User: The surface this minibinder covers is a patch of helices and loops, with hydrophobic side chains set among acidic ones. It belongs to a putative DNA-binding protein from Micromonosporaceae, possibly a single domain of it.

Target sequence: MVADISVSLDGYVTGPHPGLDNGLGDGGEPLHTWAFAGDAVDREILVAGTEATGVVVMGRRLFDIIDGPRGWNDEVGYGAEQAAQPPLLVVTRTPPDRARLADRTTFVVDGIRSAVAKAVAMAGERAVVIMGGGQTVRTAVEAGVVDELHLHLAPLLLGGGTPLWGGGTAPRRLRQIHVRPSATATHLTYRVD

Starting binder: SPEVERRVKELIAEVREMLKKGIIDKFQKYFMIRILRQNPSPRAIKKIEEGIRENKERFRASQ

Co-folded model of the target and the binder:
């Protein structure tokens, strides 16, 4: 399973005060410059990662943002061109009563390990990708269910926001697999073992 | 906020046209529109305007 997420140099995946109308947080827009600036390396990585994705796993906070009126729709949403929009699997103890994206979403109430097992069965030969938020990625790494970290390191200091790594994260060694710099980001692939 | 919302709508329309013309692909459109919708601010507008200029320049040079 892959955790794929953009991060600032100082370790944040959103700026301060993320929310339904501020999904990237204060000053967080440059976290995703690499995804639209048009650099050839960035485009190759984005296309390859999207085409490989069979199921997207996320936490409840990110889901609320993408399920909101400013979130994903037929025009805006993560997915491979051939799949249009891969199934979503949301890890939460409290599934929402209603969800705009309900038809493509499975809610898992019994933790990240159960969620990943279900996602693997749904994805078949394609990848299971955790996109966030930061707590969900951190929990998945701590649970030992992440095989690879795909980090898109933006040249940005946010000074605050949602940390990717934080208090309580146990020391863990990673094996560096790939490093691919571009004009707008450094793309890092680590194996988690 | 009304000025920001108007500019956001203008930029979304331009991003859609850029896709039709092949200046950007569907993934670039997705991220540009996502940022404009989720973080509608002068900062987001400026960042997307820069992205539009860079992609138009890159497209022109490839012709």
């Amino acid at each position: 399973m892959v955790a794929d997420i953009s991060v600032s140099l100082d370790g944040y995946v959103t700026g301060p005060h993320p929310g339904l109308d501020n999904g990237l947080g204060d000053g967080g827009e440059p976290l995703h410059t690499w995804a639209f600036a048009g650099d050839a390396v960035d485009r190759e990585i984005l296309v390859a990662g999207t085409e490989a994705t069979g199921v997207v796993v996320m936490g409840r906070r990110l889901f609320d943002i993408i399920d909101g009126p400013r979130g994903w729709n037929d025009e805006v949403g993560y997915g491979a061109e051939q799949a249009a929009q891969p199934p979503l699997l949301v890890v939460t103890r409290t599934p929402p009563d209603r969800a705009r994206l309900a038809d493509r979403t499975t809610f898992v109430v019994d933790g990240i390990r159960s969620a990943v097992a279900k996602a693997v069965a749904m994805a078949g030969e394609r990848a299971v990708v955790i996109m966030g938020g930061g707590q969900t990625v951190r929990t998945a790494v701590e649970a030992g269910v992440v095989d690879e970290l795909h980090l898109h390191l933006a040249p940005l200091l946010l000074g605050g926001g949602t940390p990717l790594w934080g208090g309580g994260t146990a020391p863990r060694r990673l094996r560096q697999i790939h490093v691919r710099p571009s004009a707008t980001a450094t793309h890092l692939t680590y194996r988690v073992d | 906020s009304p000025e920001v919302e108007r500019r956001v709508k203008e930029l979304i329309a331009e991003v859609r046209e850029m896709l039709k013309k092949g200046i950007i692909d569907k993934f670039q459109k997705y991220f540009m529109i996502r940022i404009l919708r989720q973080n509608p601010s002068p900062r987001a507008i400026k960042k997307i305007e820069e992205g539009i200029r860079e992609n138009k320049e890159r497209f022109r040079a490839s012709q």

How do they fit together?

Advisor: All structures and effects on binding here are computed predictions, not measurements. The binder's second helix runs across the target, meeting its L46, V47 and T50, its F36, and its loop around V76. The binder's next loop and third helix lie by target E29 and F36. This design begins as the current lead.

User: The first trial pairs F27→Q in the second helix with R58→N in the third. What happens?

Advisor: Predicted affinity decreases. Binder F27 rests against target L46, V47, T50 and E81, while binder R58 hydrogen-bonds to the target backbone at A37 and G38. The variant cannot be placed reliably, so its contacts are unknown. Losing a ring from a largely hydrophobic patch may be costly, but the edits are not separated.

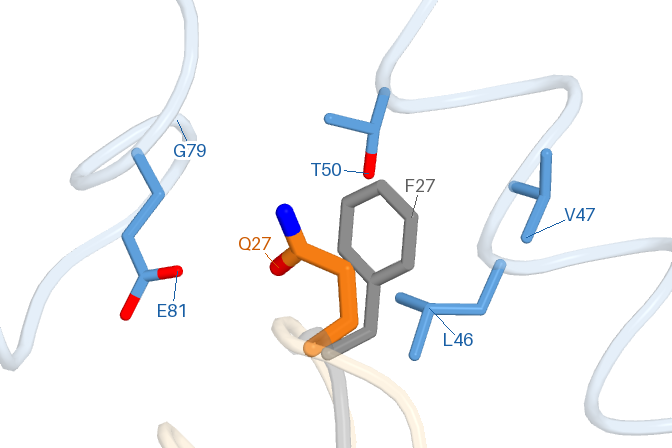
Binder F27→Q, with the old side chain in gray, the new one in orange, and target residues including L46, V47 and T50 in blue. Here and below, any dashes link polar atoms that lie close in one sampled model; the text follows the consensus of the predictions, so the two can differ.

User: What about Y30→T, in the second helix?

Advisor: It underperforms the current lead in silico. The tyrosine hydrogen-bonds to target W72 and lies against V76 and G77 in the same loop. With threonine, no dependable arrangement emerges. Its short, branched side chain may suit both that loop and its own helix poorly.

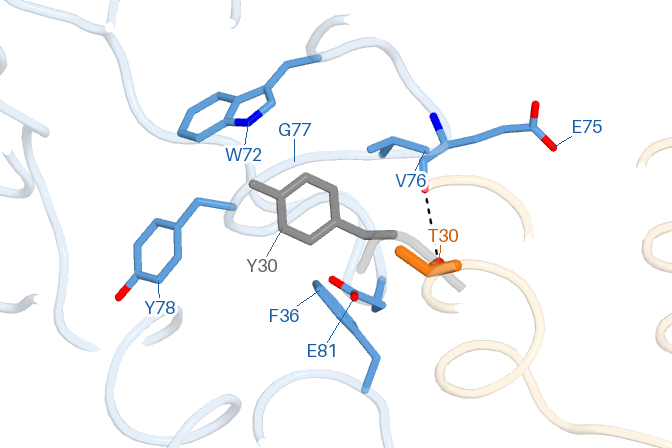
Binder Y30→T beside target W72, V76 and G77.

User: And K47→L, in the third helix?

Advisor: Predicted affinity increases greatly, and this becomes the current lead. Lysine touches target F36, whereas leucine also fits against target E29 and P30. A compact hydrophobic side chain probably covers the proline and phenylalanine rings better, without the cost of partly burying a charge.

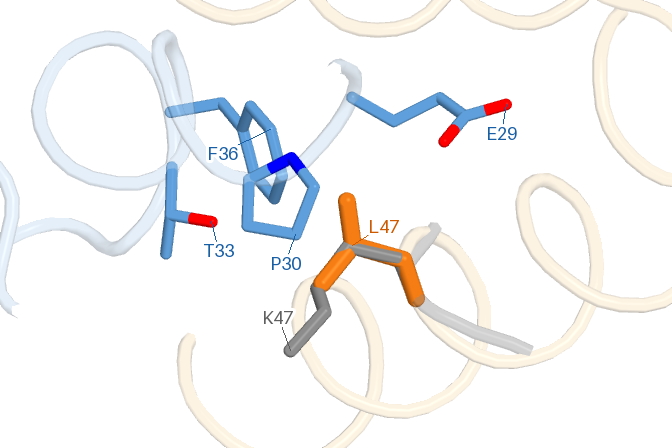
Binder K47→L with target E29, P30, T33 and F36.

User: How does K26→Q fare, at the start of the second helix?

Advisor: Predicted affinity holds about level, so lysine stays. Both side chains lean on target Q82, which suggests that contact needs no charge. Binder Q28 also gains contact with target R43, to no evident benefit.

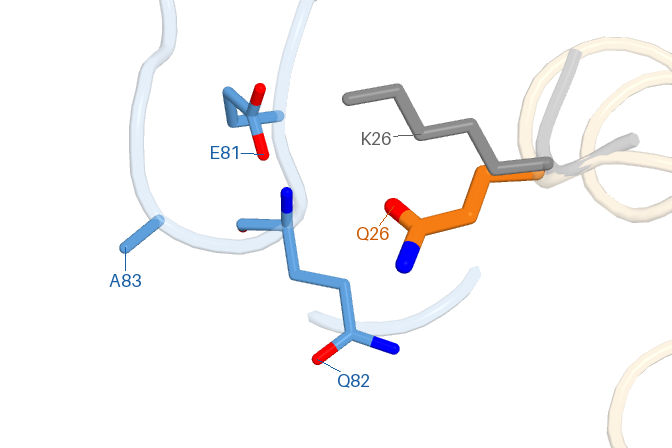
Binder K26→Q near target E81, Q82 and A83.

User: Suppose K26→R comes with L19→M, in the first helix?

Advisor: By the model, the pair is about as likely to bind as the current lead, and neither edit is kept. Arginine trades lysine's contact with target Q82 for a salt bridge to target E81, perhaps worth little if water competes for the charges. Neither leucine nor methionine at binder position 19 touches the target consistently.

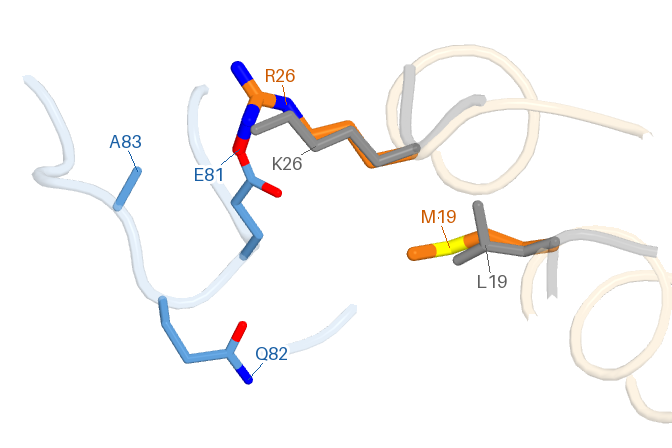
Binder edits K26→R and L19→M, with target E81, Q82 and A83.

User: What comes of F27→Y with S41→N, in the loop before the third helix?

Advisor: This variant outperforms the current lead in silico, and both edits carry forward. Tyrosine keeps the ring's contacts with target L46, V47 and T50 and adds a hydrogen bond to target E51. Asparagine hydrogen-bonds to target E29, which serine only grazes.

Elsewhere, binder P40 meets target D21 and binder R43 bonds to target N22, while binder F31 and I35 lose some packing. Each edit supplies a hydrogen bond to an acidic residue, so either or both could explain the gain.

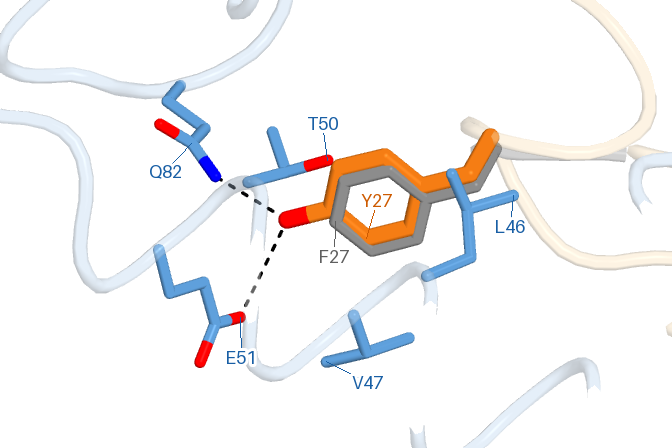
Binder F27→Y with target L46, V47, T50 and E51.

User: What does R37→K do, late in the second helix?

Advisor: It leaves predicted affinity essentially unchanged, and arginine remains. Arginine only brushes target R70, N73 and V76, and lysine brushes the first two. The edit preserves the charge and apparently has little to disturb.

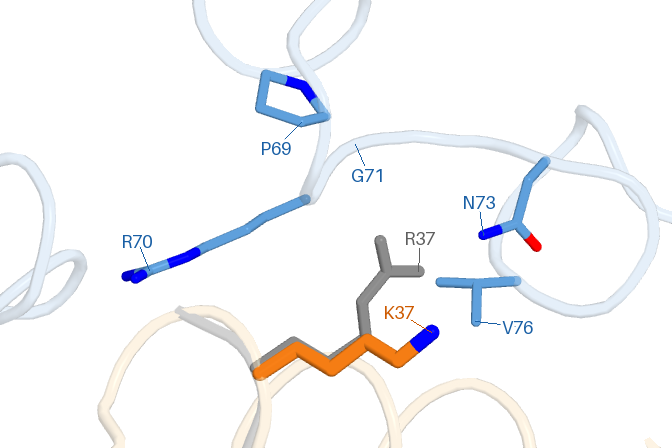
Binder R37→K near target R70, N73 and V76.

User: And R58→Q?

Advisor: The variant ties with the current lead in silico and is not kept. Arginine hydrogen-bonds to the backbone of target A37 and rests on target G38, while glutamine scarcely reaches either. Those contacts therefore seem to contribute little.

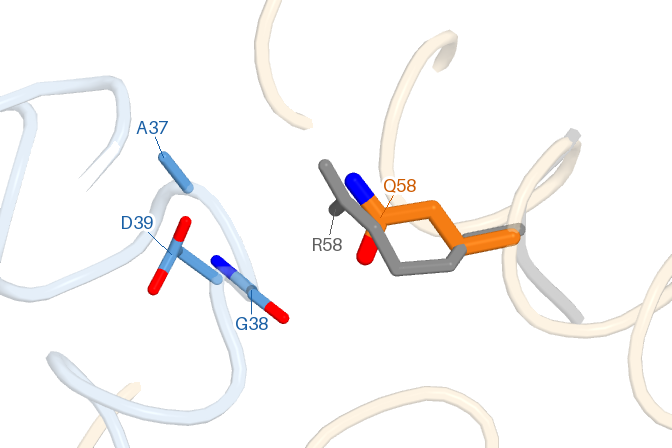
Binder R58→Q beside target A37, G38 and D39.

User: How does the trial of Y27→K with L47→Y turn out?

Advisor: The design is far less likely to bind, by the model. Lysine still lies along target L46, V47 and T50 but lacks the hydrogen bond to target E51. Tyrosine retains leucine's partners and adds a hydrogen bond to target T33. Among other shifts, binder N39 loses its packing on target E29, and binder N41 its bond to it. The larger ring may displace that binder loop, though either edit could be responsible.

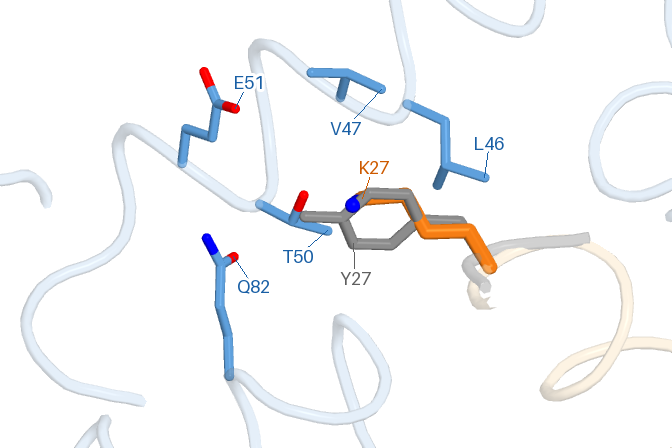
Binder Y27→K with target L46, V47, T50 and E51.

User: What about Y27→T and L47→W, at the same positions?

Advisor: Predicted affinity decreases sharply. Of tyrosine's partners, threonine keeps only target L46. Tryptophan extends beyond leucine's footprint to target L24, H32 and T33, but binder Q38 and N39 lose contacts around target G23, L24 and E29. The wider reach apparently fails to offset these losses, though the share of each edit is unknown.

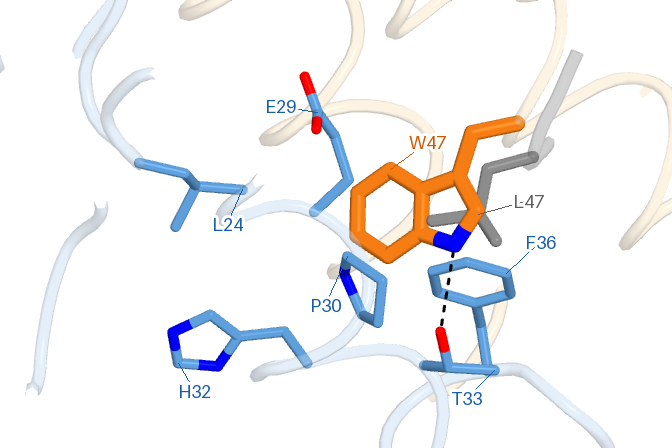
Binder L47→W among target L24, E29, P30, H32, T33 and F36.

User: What follows from Q28→M, in the second helix?

Advisor: There is no appreciable change in predicted affinity, so glutamine stays. Both side chains touch target F36. Methionine gives up the hydrogen bond to that residue's backbone and reaches target R43 instead, plausibly an even trade.

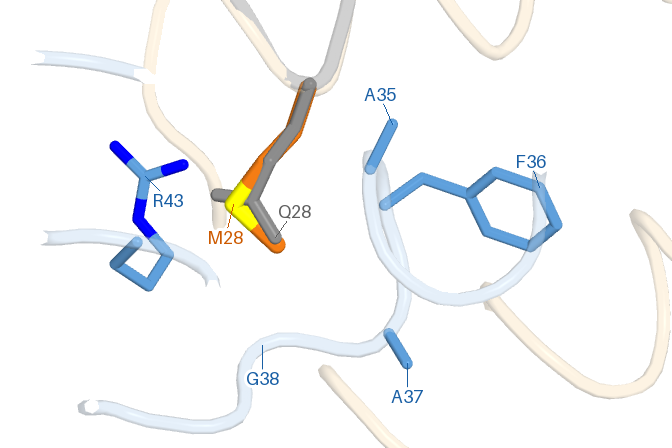
Binder Q28→M near target F36 and R43.

User: And F31→V in the second helix, with A44→Y in the third?

Advisor: Together they underperform the current lead in silico. Phenylalanine spans target A35 and L46, whereas valine reaches only A35. Alanine hardly meets target E29, while tyrosine lies against it and hydrogen-bonds to the target's N22 to L24 stretch. Despite gains elsewhere, binder Q38 and N39 lose bonds to that same stretch. Tyrosine may simply displace existing partners, and valine may leave a gap.

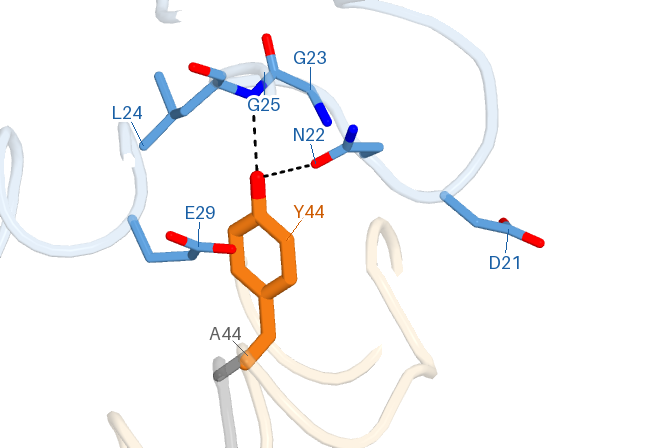
Binder A44→Y with target N22, G23, L24 and E29.

User: How about I35→S, in the second helix?

Advisor: By the model, this makes the design less likely to bind. Isoleucine sits against target F36, but serine has no lasting contact. Binder F31 picks up target F36, yet binder Q38 and N39 lose contacts with target G23 and L24. Hydrophobic bulk here probably both covers the ring and steadies the neighbouring loop.

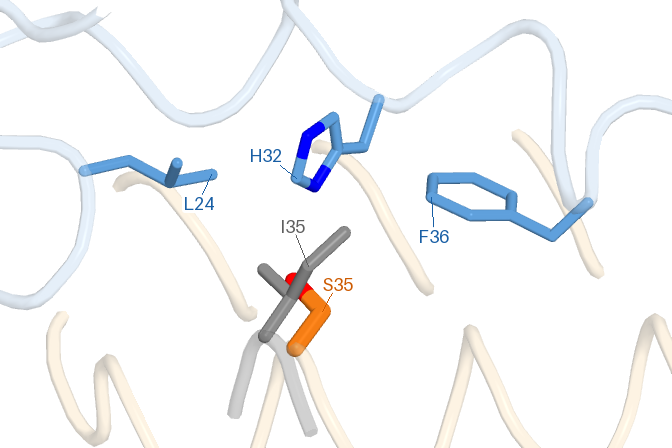
Binder I35→S with target L24, H32 and F36.

User: What happens when K26→T accompanies L47→Y?

Advisor: A large decrease in predicted affinity follows. Threonine touches target E81, as lysine does in the current lead. Tyrosine again adds a bond to target T33, and binder N39 and N41 again lose contacts with target E29. That repetition, with binder Y27 intact this time, points toward the bulky ring at binder position 47, although no trial isolates it.

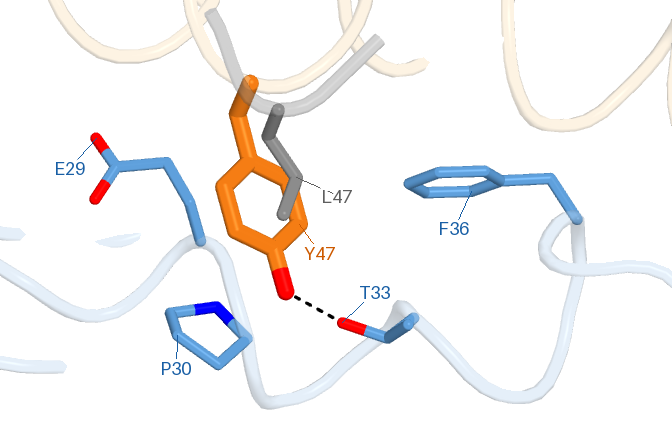
Binder L47→Y beside target E29, P30, T33 and F36.

User: And Y30→N?

Advisor: Predicted affinity increases, making this the current lead. In the design it replaces, tyrosine rests only on target V76. Asparagine keeps that contact, adds target A80 and hydrogen-bonds to the backbone of target G77. Binder E5 also gains a salt bridge to target R70, and binder K29 a bond to the backbone of target E75. Since threonine underperforms here, albeit in the starting design, the benefit probably comes from the amide's geometry more than from small size.

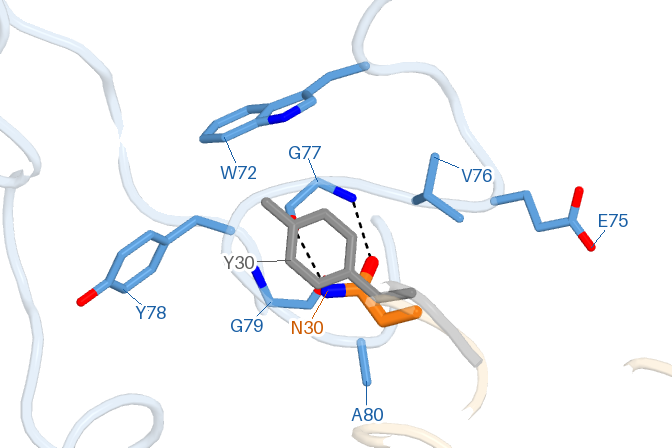
Binder Y30→N with target V76, G77 and A80.

User: Which design ranks highest overall?

Advisor: The one carrying F27→Y, Y30→N, S41→N and K47→L. It far outperforms the start in silico, and its interface is predicted with confidence.

Its sequence is: SPEVERRVKELIAEVREMLKKGIIDKYQKNFMIRILRQNPNPRAIKLIEEGIRENKERFRASQ

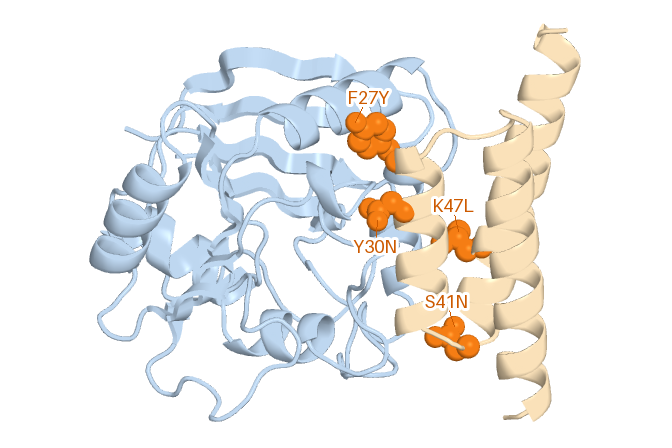
The whole final complex, with the target in pale blue, the binder in pale orange, and binder Y27, N30, N41 and L47 as orange spheres.

User: So what does this target want from a binder?

Advisor: The predictions favor compact hydrophobic side chains around target F36, most clearly leucine at binder position 47, which also covers target P30, and isoleucine at 35. Asparagine suits binder position 30, where it meets the target's loop backbone. On the weaker evidence of paired edits, they favor binder Y27 over the target's L46 to E51 patch, binder F31 against target A35 and L46, and binder N41 bonding to target E29.

Binder positions 26, 28, 37 and 58 tolerate the single edits tried. The predictions argue against serine at 35, threonine at 30 and lysine at 47, and probably against large aromatics at 47 or losing the rings at 27 and 31. They also disfavor gaining contacts at the expense of those that binder Q38, N39 and N41 make with target G23, L24 and E29.